# Mutational analysis of a minibinder against a 2H phosphoesterase domain protein

The target is a Swiss Army Knife 2H phosphoesterase domain-containing protein, possibly represented here by a single domain.

Target sequence: MTEYIEIRGYLDYDPDRQNMKNRTQYWCVLQLPNDLVRYYQYFVRKEHHVDMQMPAWGAHVSIIRGEKPDDNHIHLWKKYHKQKFTIRFNPYIDQVKDKKQSGSFYIINFESPELMKIREELGLSVHNDFHLTIGRTYYD

Starting binder, a helical miniprotein of 94 residues: GITLKDLVVEFVKDLLKKAGVSKKELKKLLEKQELPVGIFILAFKYLHGKIPEEKSLEMAEDIIKDVAKNVKIKPELFKKVFKEFIKKLKKYKQ

The predicted pose of the binder on its target:
């Protein structure tokens, strides 16, 4: 049985991140309603008896992070700024061990040909999926 | 055909309408993606055997109270509408 949630967000190029002294250059995120992450955290807490803080930058999906387009494509930067995009994902949450320290990330993986086209238009590499981070723990 | 999302939206609409929410306010609540998403996640977990029915009722009440804070819903009404929702989920699974 394959069921998908559809969620509408908006694209935000070079978002203003409070308390970031040196902002990540060339960052494009899909901003999502924070309550999406809050509800997923509620279910993780009930299933796994863990506690998590809201992600520092809220509910978002990084489409592009720190990847400057070449001179032939840079004029397309911000093309879809503030435009609405819909993503579809299966509500299954993946637990992925942190490679550097104890604990895990709880994420939702999904594919989006529409969002991947944004990367393609800028001459950037394509990949298989995007993810939404629900939260993390610092222990196993 | 009918999707899980359709069943979730139908449940939320039926519950809030029977609780006396106006058509205007109901439309506003449903335009907030958060309410259908929360109940959808719950329904998905119930269908996959992760949450038993009694716990699902408790969690559904928590989600509805959080999103529709100013709407009073009598517990007997909630249970009645939720039981019909569960019946539809069981048929959907088949």

The site on the target comprises an N-terminal stretch (Met1 to Arg8), Pro33, a loop from Asn90 to Ile93, and a helical surface. That surface presents the aromatic Tyr39, Tyr40, Tyr42 and Phe43, with the charged Asp35 and Arg38 at one end and Lys46 and Glu47 at the other.

All structures and effects on binding are computed estimates that have not been tested experimentally. Each candidate mutates the binder and is compared with the current lead. The first lead is the starting design, which has no reliably predicted position on the target.

## Met59 to Lys

Replacing Met59 with Lys in helix 4 is predicted to weaken binding. A hydrophobic side chain becomes positively charged, but neither version docks reliably, so contacts cannot explain the loss.

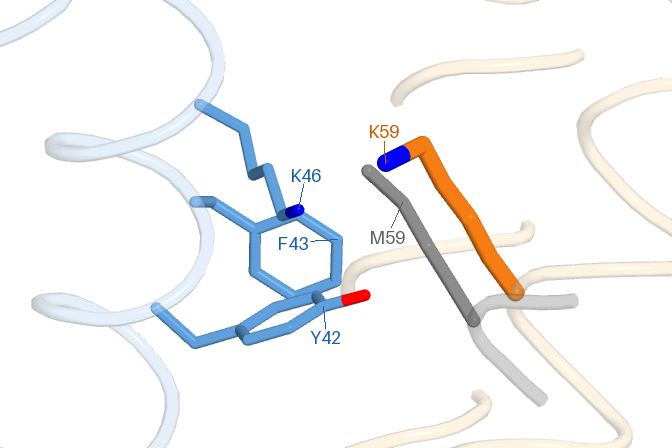
Met59 to Lys, with the old side chain gray, the new one orange, and target Tyr42, Phe43 and Lys46 blue. These views use one predicted model apiece and draw its polar contacts as dashes; some don't hold up in repeat predictions, and the text doesn't count them.

## Gly38 to Ala and Met59 to Glu

Gly38 to Ala in helix 3, combined with Met59 to Glu, is disfavored by the calculation. The binding mode remains uncertain. Both charges at position 59 have now accompanied a loss, suggesting a hydrophobic preference, although the effect of Glu cannot be separated from that of Ala38.

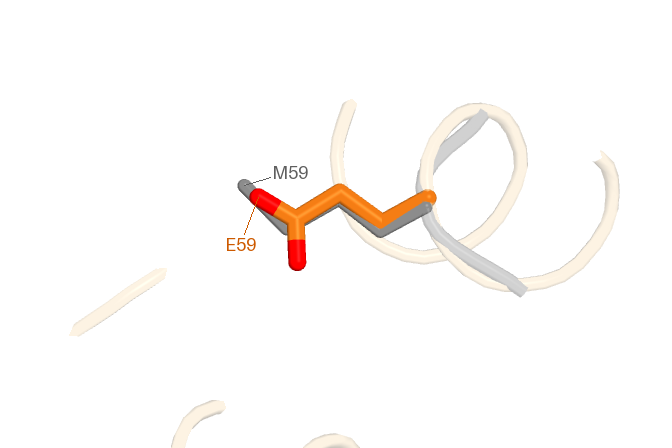
Met59 to Glu, with the old binder superimposed on the new pose and no target residue near enough to draw.

## Ile63 to Glu

Changing Ile63 to Glu in helix 4 gives a poorer predicted binder. A carboxylate may be costly where a nonpolar side chain would pack, but there is no dependable model of the complex to confirm this.

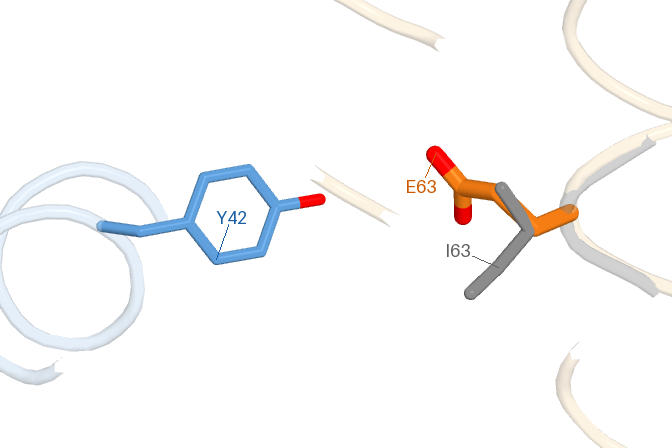
Ile63 to Glu with target Tyr42, the old binder superimposed on the new pose.

## Asp66 to Asn and Val67 to Tyr

With Asp66 to Asn and Val67 to Tyr, predicted binding is essentially unchanged. Removing a charge and adding an aromatic ring on helix 4 leaves the placement unresolved, and neither mutation is kept.

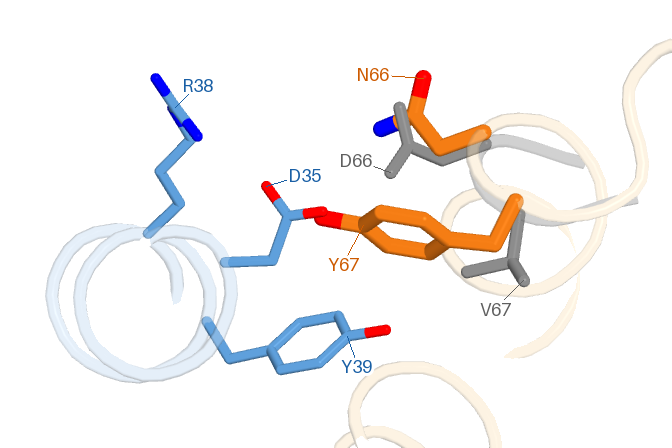
Asp66 to Asn and Val67 to Tyr, with target Asp35, Arg38 and Tyr39.

## Leu4 to Ser and Glu34 to Met

Leu4 to Ser in helix 1 and Glu34 to Met in helix 3 together have a neutral predicted effect. One position becomes more polar and the other less so, without producing a defined interface.

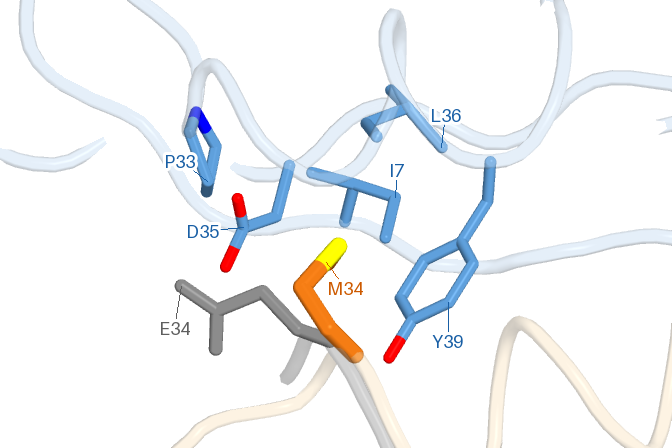
Glu34 to Met, with target Ile7, Pro33, Asp35, Leu36 and Tyr39.

## Phe40 to Val and Asp66 to Ala

The modelled interaction gets weaker with Phe40 to Val in helix 3 and Asp66 to Ala in helix 4. Both side chains shrink, removing an aromatic ring and a charge. Docking is too uncertain to show which loss matters.

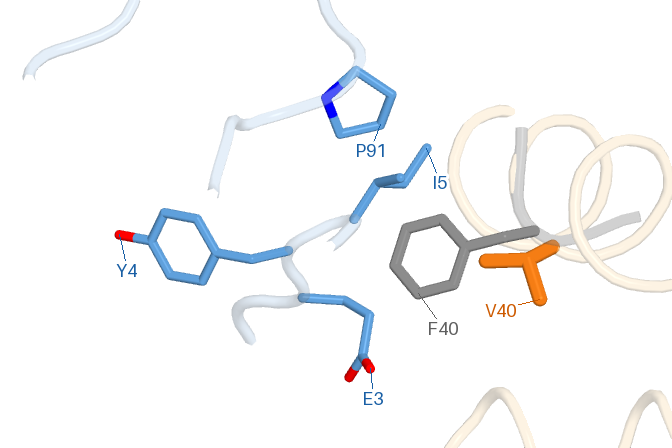
Phe40 to Val, with target Glu3, Tyr4, Ile5 and Pro91.

## Glu34 to Arg and Tyr92 to His

Mutating binder Glu34 to Arg and Tyr92 to His makes no appreciable difference to predicted binding. A reversed charge on helix 3 and a smaller ring on helix 5 still yield no settled complex. The starting design remains the current lead.

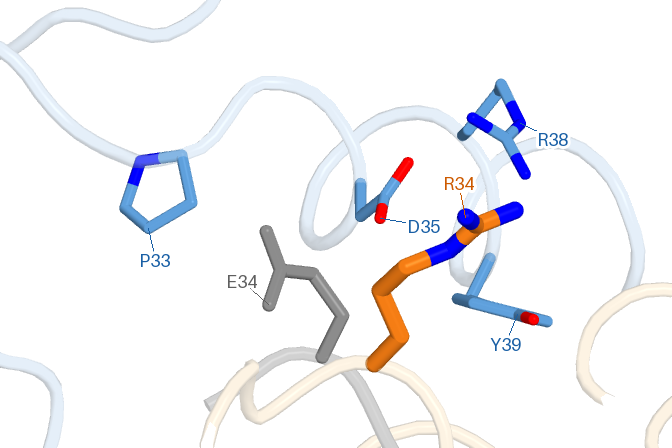
Glu34 to Arg, with target Pro33, Asp35, Arg38 and Tyr39.

## Phe44 to Trp and Lys45 to Phe

Phe44 to Trp and Lys45 to Phe, adjacent in helix 3, are predicted to strengthen binding. The binder now adopts a well-defined position. Trp44 hydrogen bonds to target Glu3 and lies against Glu3, Asn90, Pro91 and Tyr92, while Phe45 meets target Tyr40, Phe43, Pro91 and Ile93.

The indole offers a hydrogen-bond donor that Phe lacks, and a phenyl ring plausibly suits the nonpolar patch better than charged Lys. Their individual contributions are unresolved, and both enter the current lead.

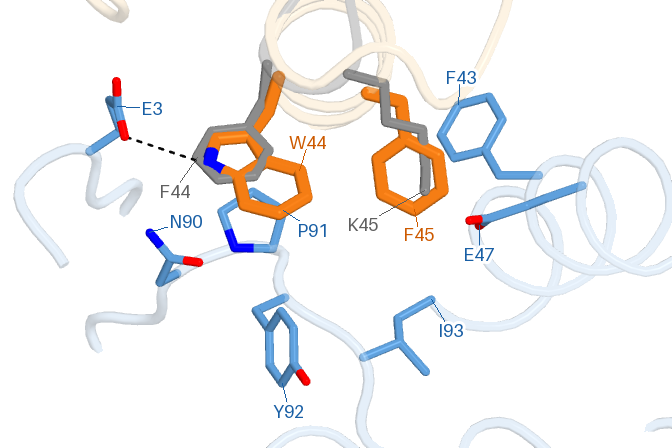
Phe44 to Trp and Lys45 to Phe, with target Glu3, Phe43, Glu47 and Asn90 to Ile93.

## Gln33 to Val and Asp62 to Ser

For Gln33 to Val in helix 3 with Asp62 to Ser in helix 4, the predicted effect is negative. Gln33 rests against target Ile7 and Arg8 and hydrogen bonds to the Arg8 backbone, whereas Val33 touches only target Pro33. Ser62 preserves the hydrogen bond to target Tyr42. The lost backbone bond is a plausible cause, although packing also shifts around the target's N-terminus and Pro91.

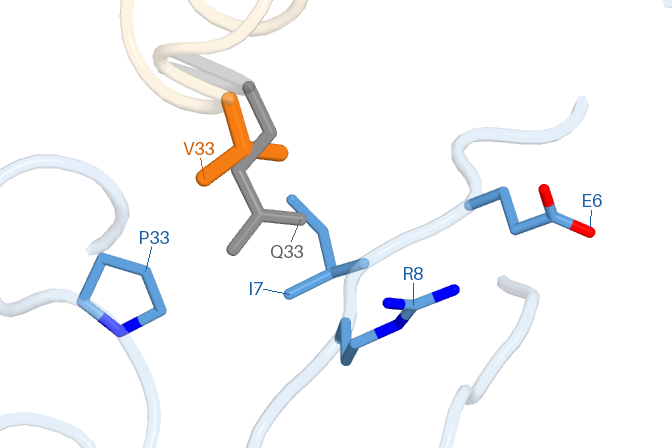
Gln33 to Val, with target Glu6, Ile7, Arg8 and Pro33.

## His48 to Val and Ile63 to Gln

The candidate carrying His48 to Val in helix 3 and Ile63 to Gln is a poorer predicted binder. Position 48 exchanges a glancing contact with target Glu3 for packing against Met1, and Gln63 still meets target Tyr39. Despite new contacts elsewhere, binder Phe40 and Ile41 both lose target Pro91. Together with the earlier Glu result, this suggests, without proving, that position 63 prefers a nonpolar residue.

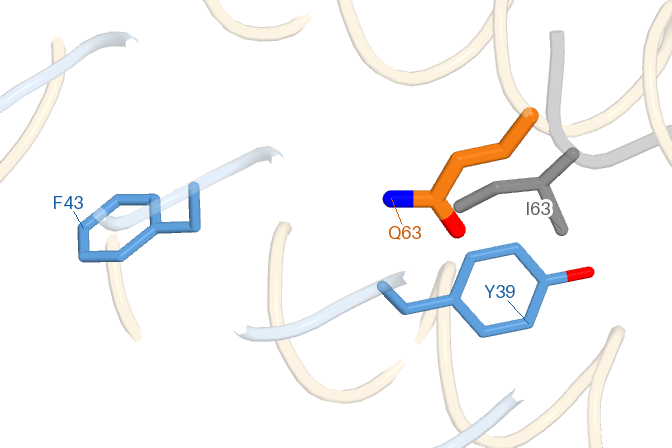
Ile63 to Gln, with target Tyr39 and Phe43.

## Gly38 to Ala

On its own, Gly38 to Ala is favored by the calculation. Gly only grazes target Tyr39, whereas Ala packs against it. Binder Ile63 also gains contact with target Phe43, and Val67 with Tyr39. The methyl group probably fills a small gap and may stabilize helix 3. The earlier loss involving Ala38 may reflect the accompanying Glu59 or the different parent sequence. Ala38 is carried forward.

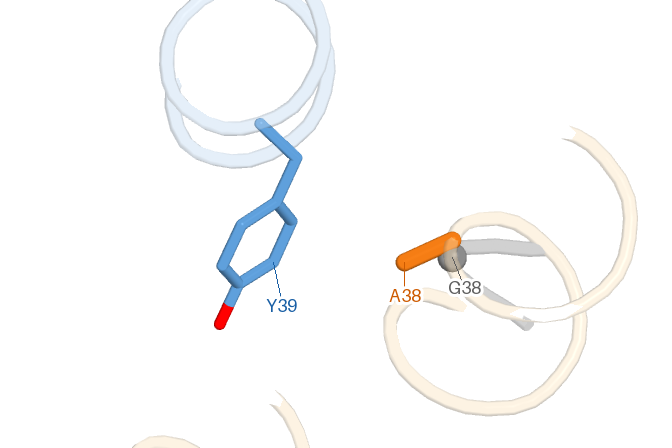
Gly38 to Ala, with target Tyr39.

## Lys5 to Glu and Glu58 to His

Lys5 to Glu in helix 1 and Glu58 to His in helix 4 leave the modelled interaction about as strong as before. Position 5 leans on target Ile5 with either charge, and position 58 gives up only a marginal contact with target Lys46. The current lead stays unchanged.

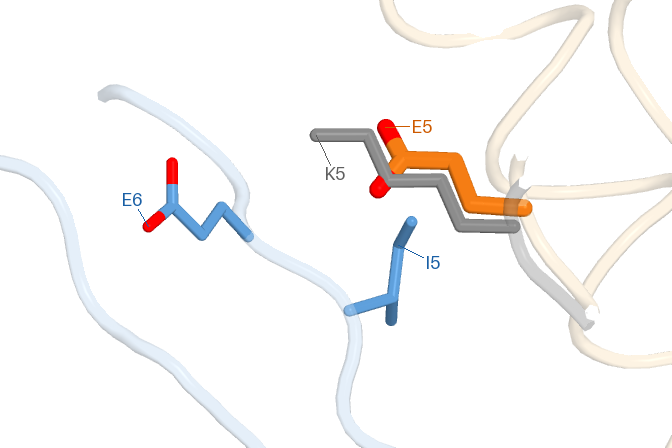
Lys5 to Glu, with target Ile5 and Glu6.

## Leu4 to Tyr and Lys55 to Asn

Combining Leu4 to Tyr with Lys55 to Asn is predicted to weaken binding. The new Tyr keeps contact with target Glu3 and reaches Met1. In helix 4, however, Lys55 hydrogen bonds to the backbone of target Lys46, and the shorter Asn finds no lasting partner. Binder Lys5 and Val67 also lose target Ile5 and Tyr39, respectively. These losses may outweigh the added packing.

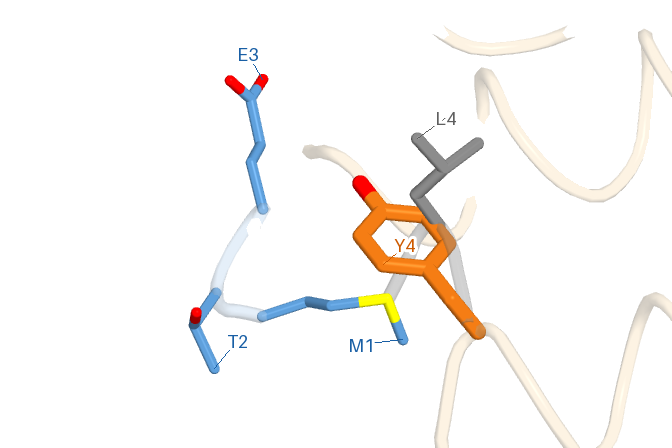
Leu4 to Tyr, with target Met1, Thr2 and Glu3.

## Val37 to Ala and Asp62 to Tyr

With Val37 to Ala in helix 3 and Asp62 to Tyr, the modelled interaction gets stronger. Val37 skims several target residues, whereas Ala37 settles against Ile5. Tyr62 gives up the hydrogen bond from Asp to target Tyr42 but packs against both Tyr39 and Tyr42. Binder Gln33 and Phe45 pick up contacts with target Pro33 and Pro91, respectively.

An aromatic ring may suit this tyrosine-rich surface, and the smaller Ala may permit a closer fit. Neither is tested alone, and both are retained.

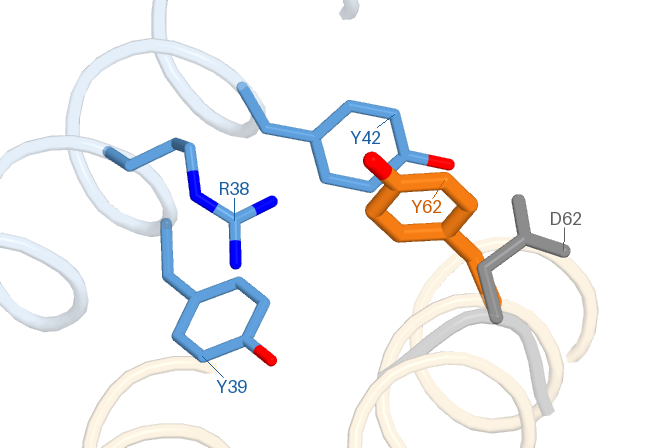
Asp62 to Tyr, with target Arg38, Tyr39 and Tyr42.

## Val67 to Asn and Lys72 to Pro

Val67 to Asn and Lys72 to Pro produce a better predicted binder. Asn67 replaces nonpolar contact with target Tyr39 by a hydrogen bond, while binder Asp66 stops packing against that residue. Position 72 lies in a loop and has no persistent target contact in either form. The new bond may help, as may a stiffer loop, and both mutations join the current lead.

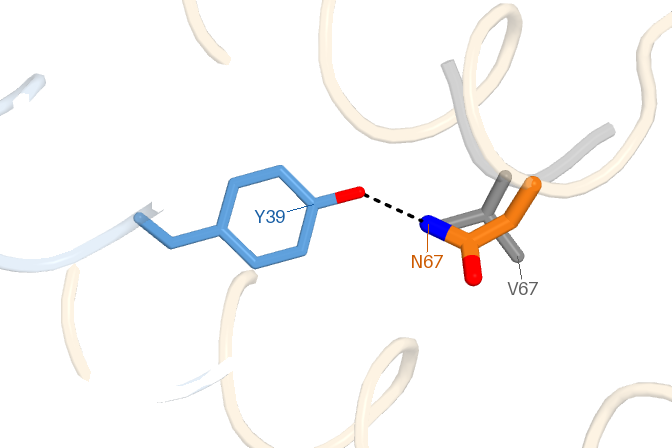
Val67 to Asn, with target Tyr39.

## Glu31 to Gly and Lys50 to Gln

For Glu31 to Gly in helix 2 and Lys50 to Gln in a loop, the predicted effect is positive. Position 31 does not consistently touch the target before or after, and Gln50 only brushes target Glu47, against which Lys50 packs. Elsewhere, binder Lys55 gains a salt bridge to Glu47, and Phe45 picks up target Tyr40. The benefit may therefore be indirect, since contacts at the mutated positions do not explain it. Both mutations are kept.

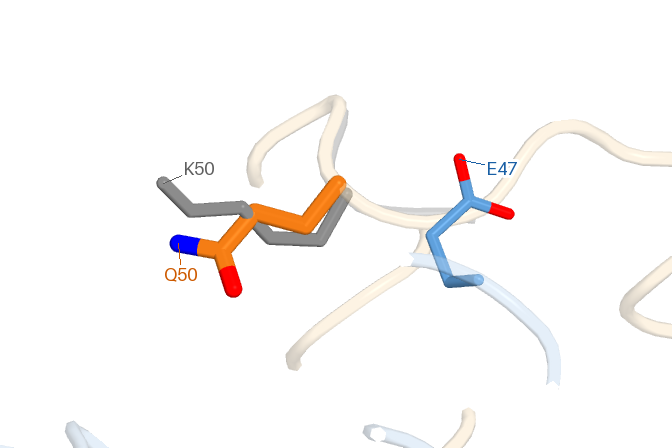
Lys50 to Gln, with target Glu47.

## The resulting design

This last candidate is the best overall, a far better predicted binder than the starting design, with a confidently modelled interface. It carries Glu31 to Gly, Val37 to Ala, Gly38 to Ala, Phe44 to Trp, Lys45 to Phe, Lys50 to Gln, Asp62 to Tyr, Val67 to Asn and Lys72 to Pro.

Final sequence: GITLKDLVVEFVKDLLKKAGVSKKELKKLLGKQELPAAIFILAWFYLHGQIPEEKSLEMAEYIIKDNAKNVPIKPELFKKVFKEFIKKLKKYKQ

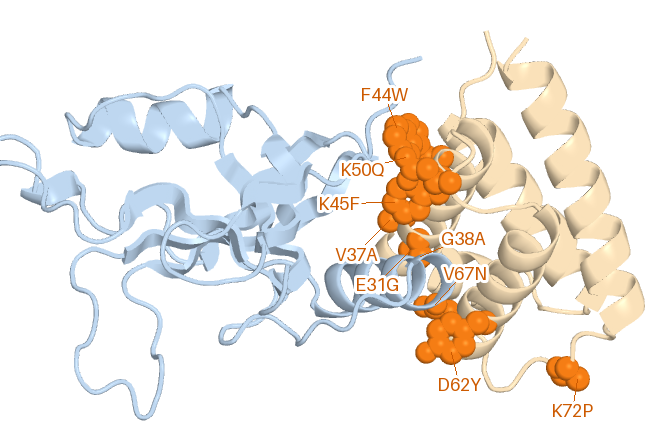
The final complex, with the target pale blue, the binder pale orange, and side chains that differ from the start as orange spheres.

## What the target wants from a binder

The predictions favor a hydrophobic face on binder helix 3. Trp44 and Phe45, which arrive together with the first defined pose, cover the target loop from Asn90 to Ile93 and the neighboring Tyr40 and Phe43. Binder Phe40, Ile41 and Leu42 extend this face, and small Ala side chains at 37 and 38 fit beside target Ile5 and Tyr39. Binder Gln33 supplies an amide that reaches the backbone of target Arg8.

On helix 4, the calculation favors nonpolar Met59 and Ile63 and aromatic Tyr62 against the surface formed by target Tyr39, Tyr42 and Phe43. Polar partners surround this patch. Binder Asp66 and Asn67 hydrogen bond to Tyr39, and binder Lys55, Glu58 and Asp66 form salt bridges with target Glu47, Lys46 and Arg38, respectively.

The predictions argue most directly against charge at binder positions 59 and 63. Shortening Gln33, Phe40 or Lys55, or placing Gln at 63, is also disfavored, although that evidence comes only from paired mutations.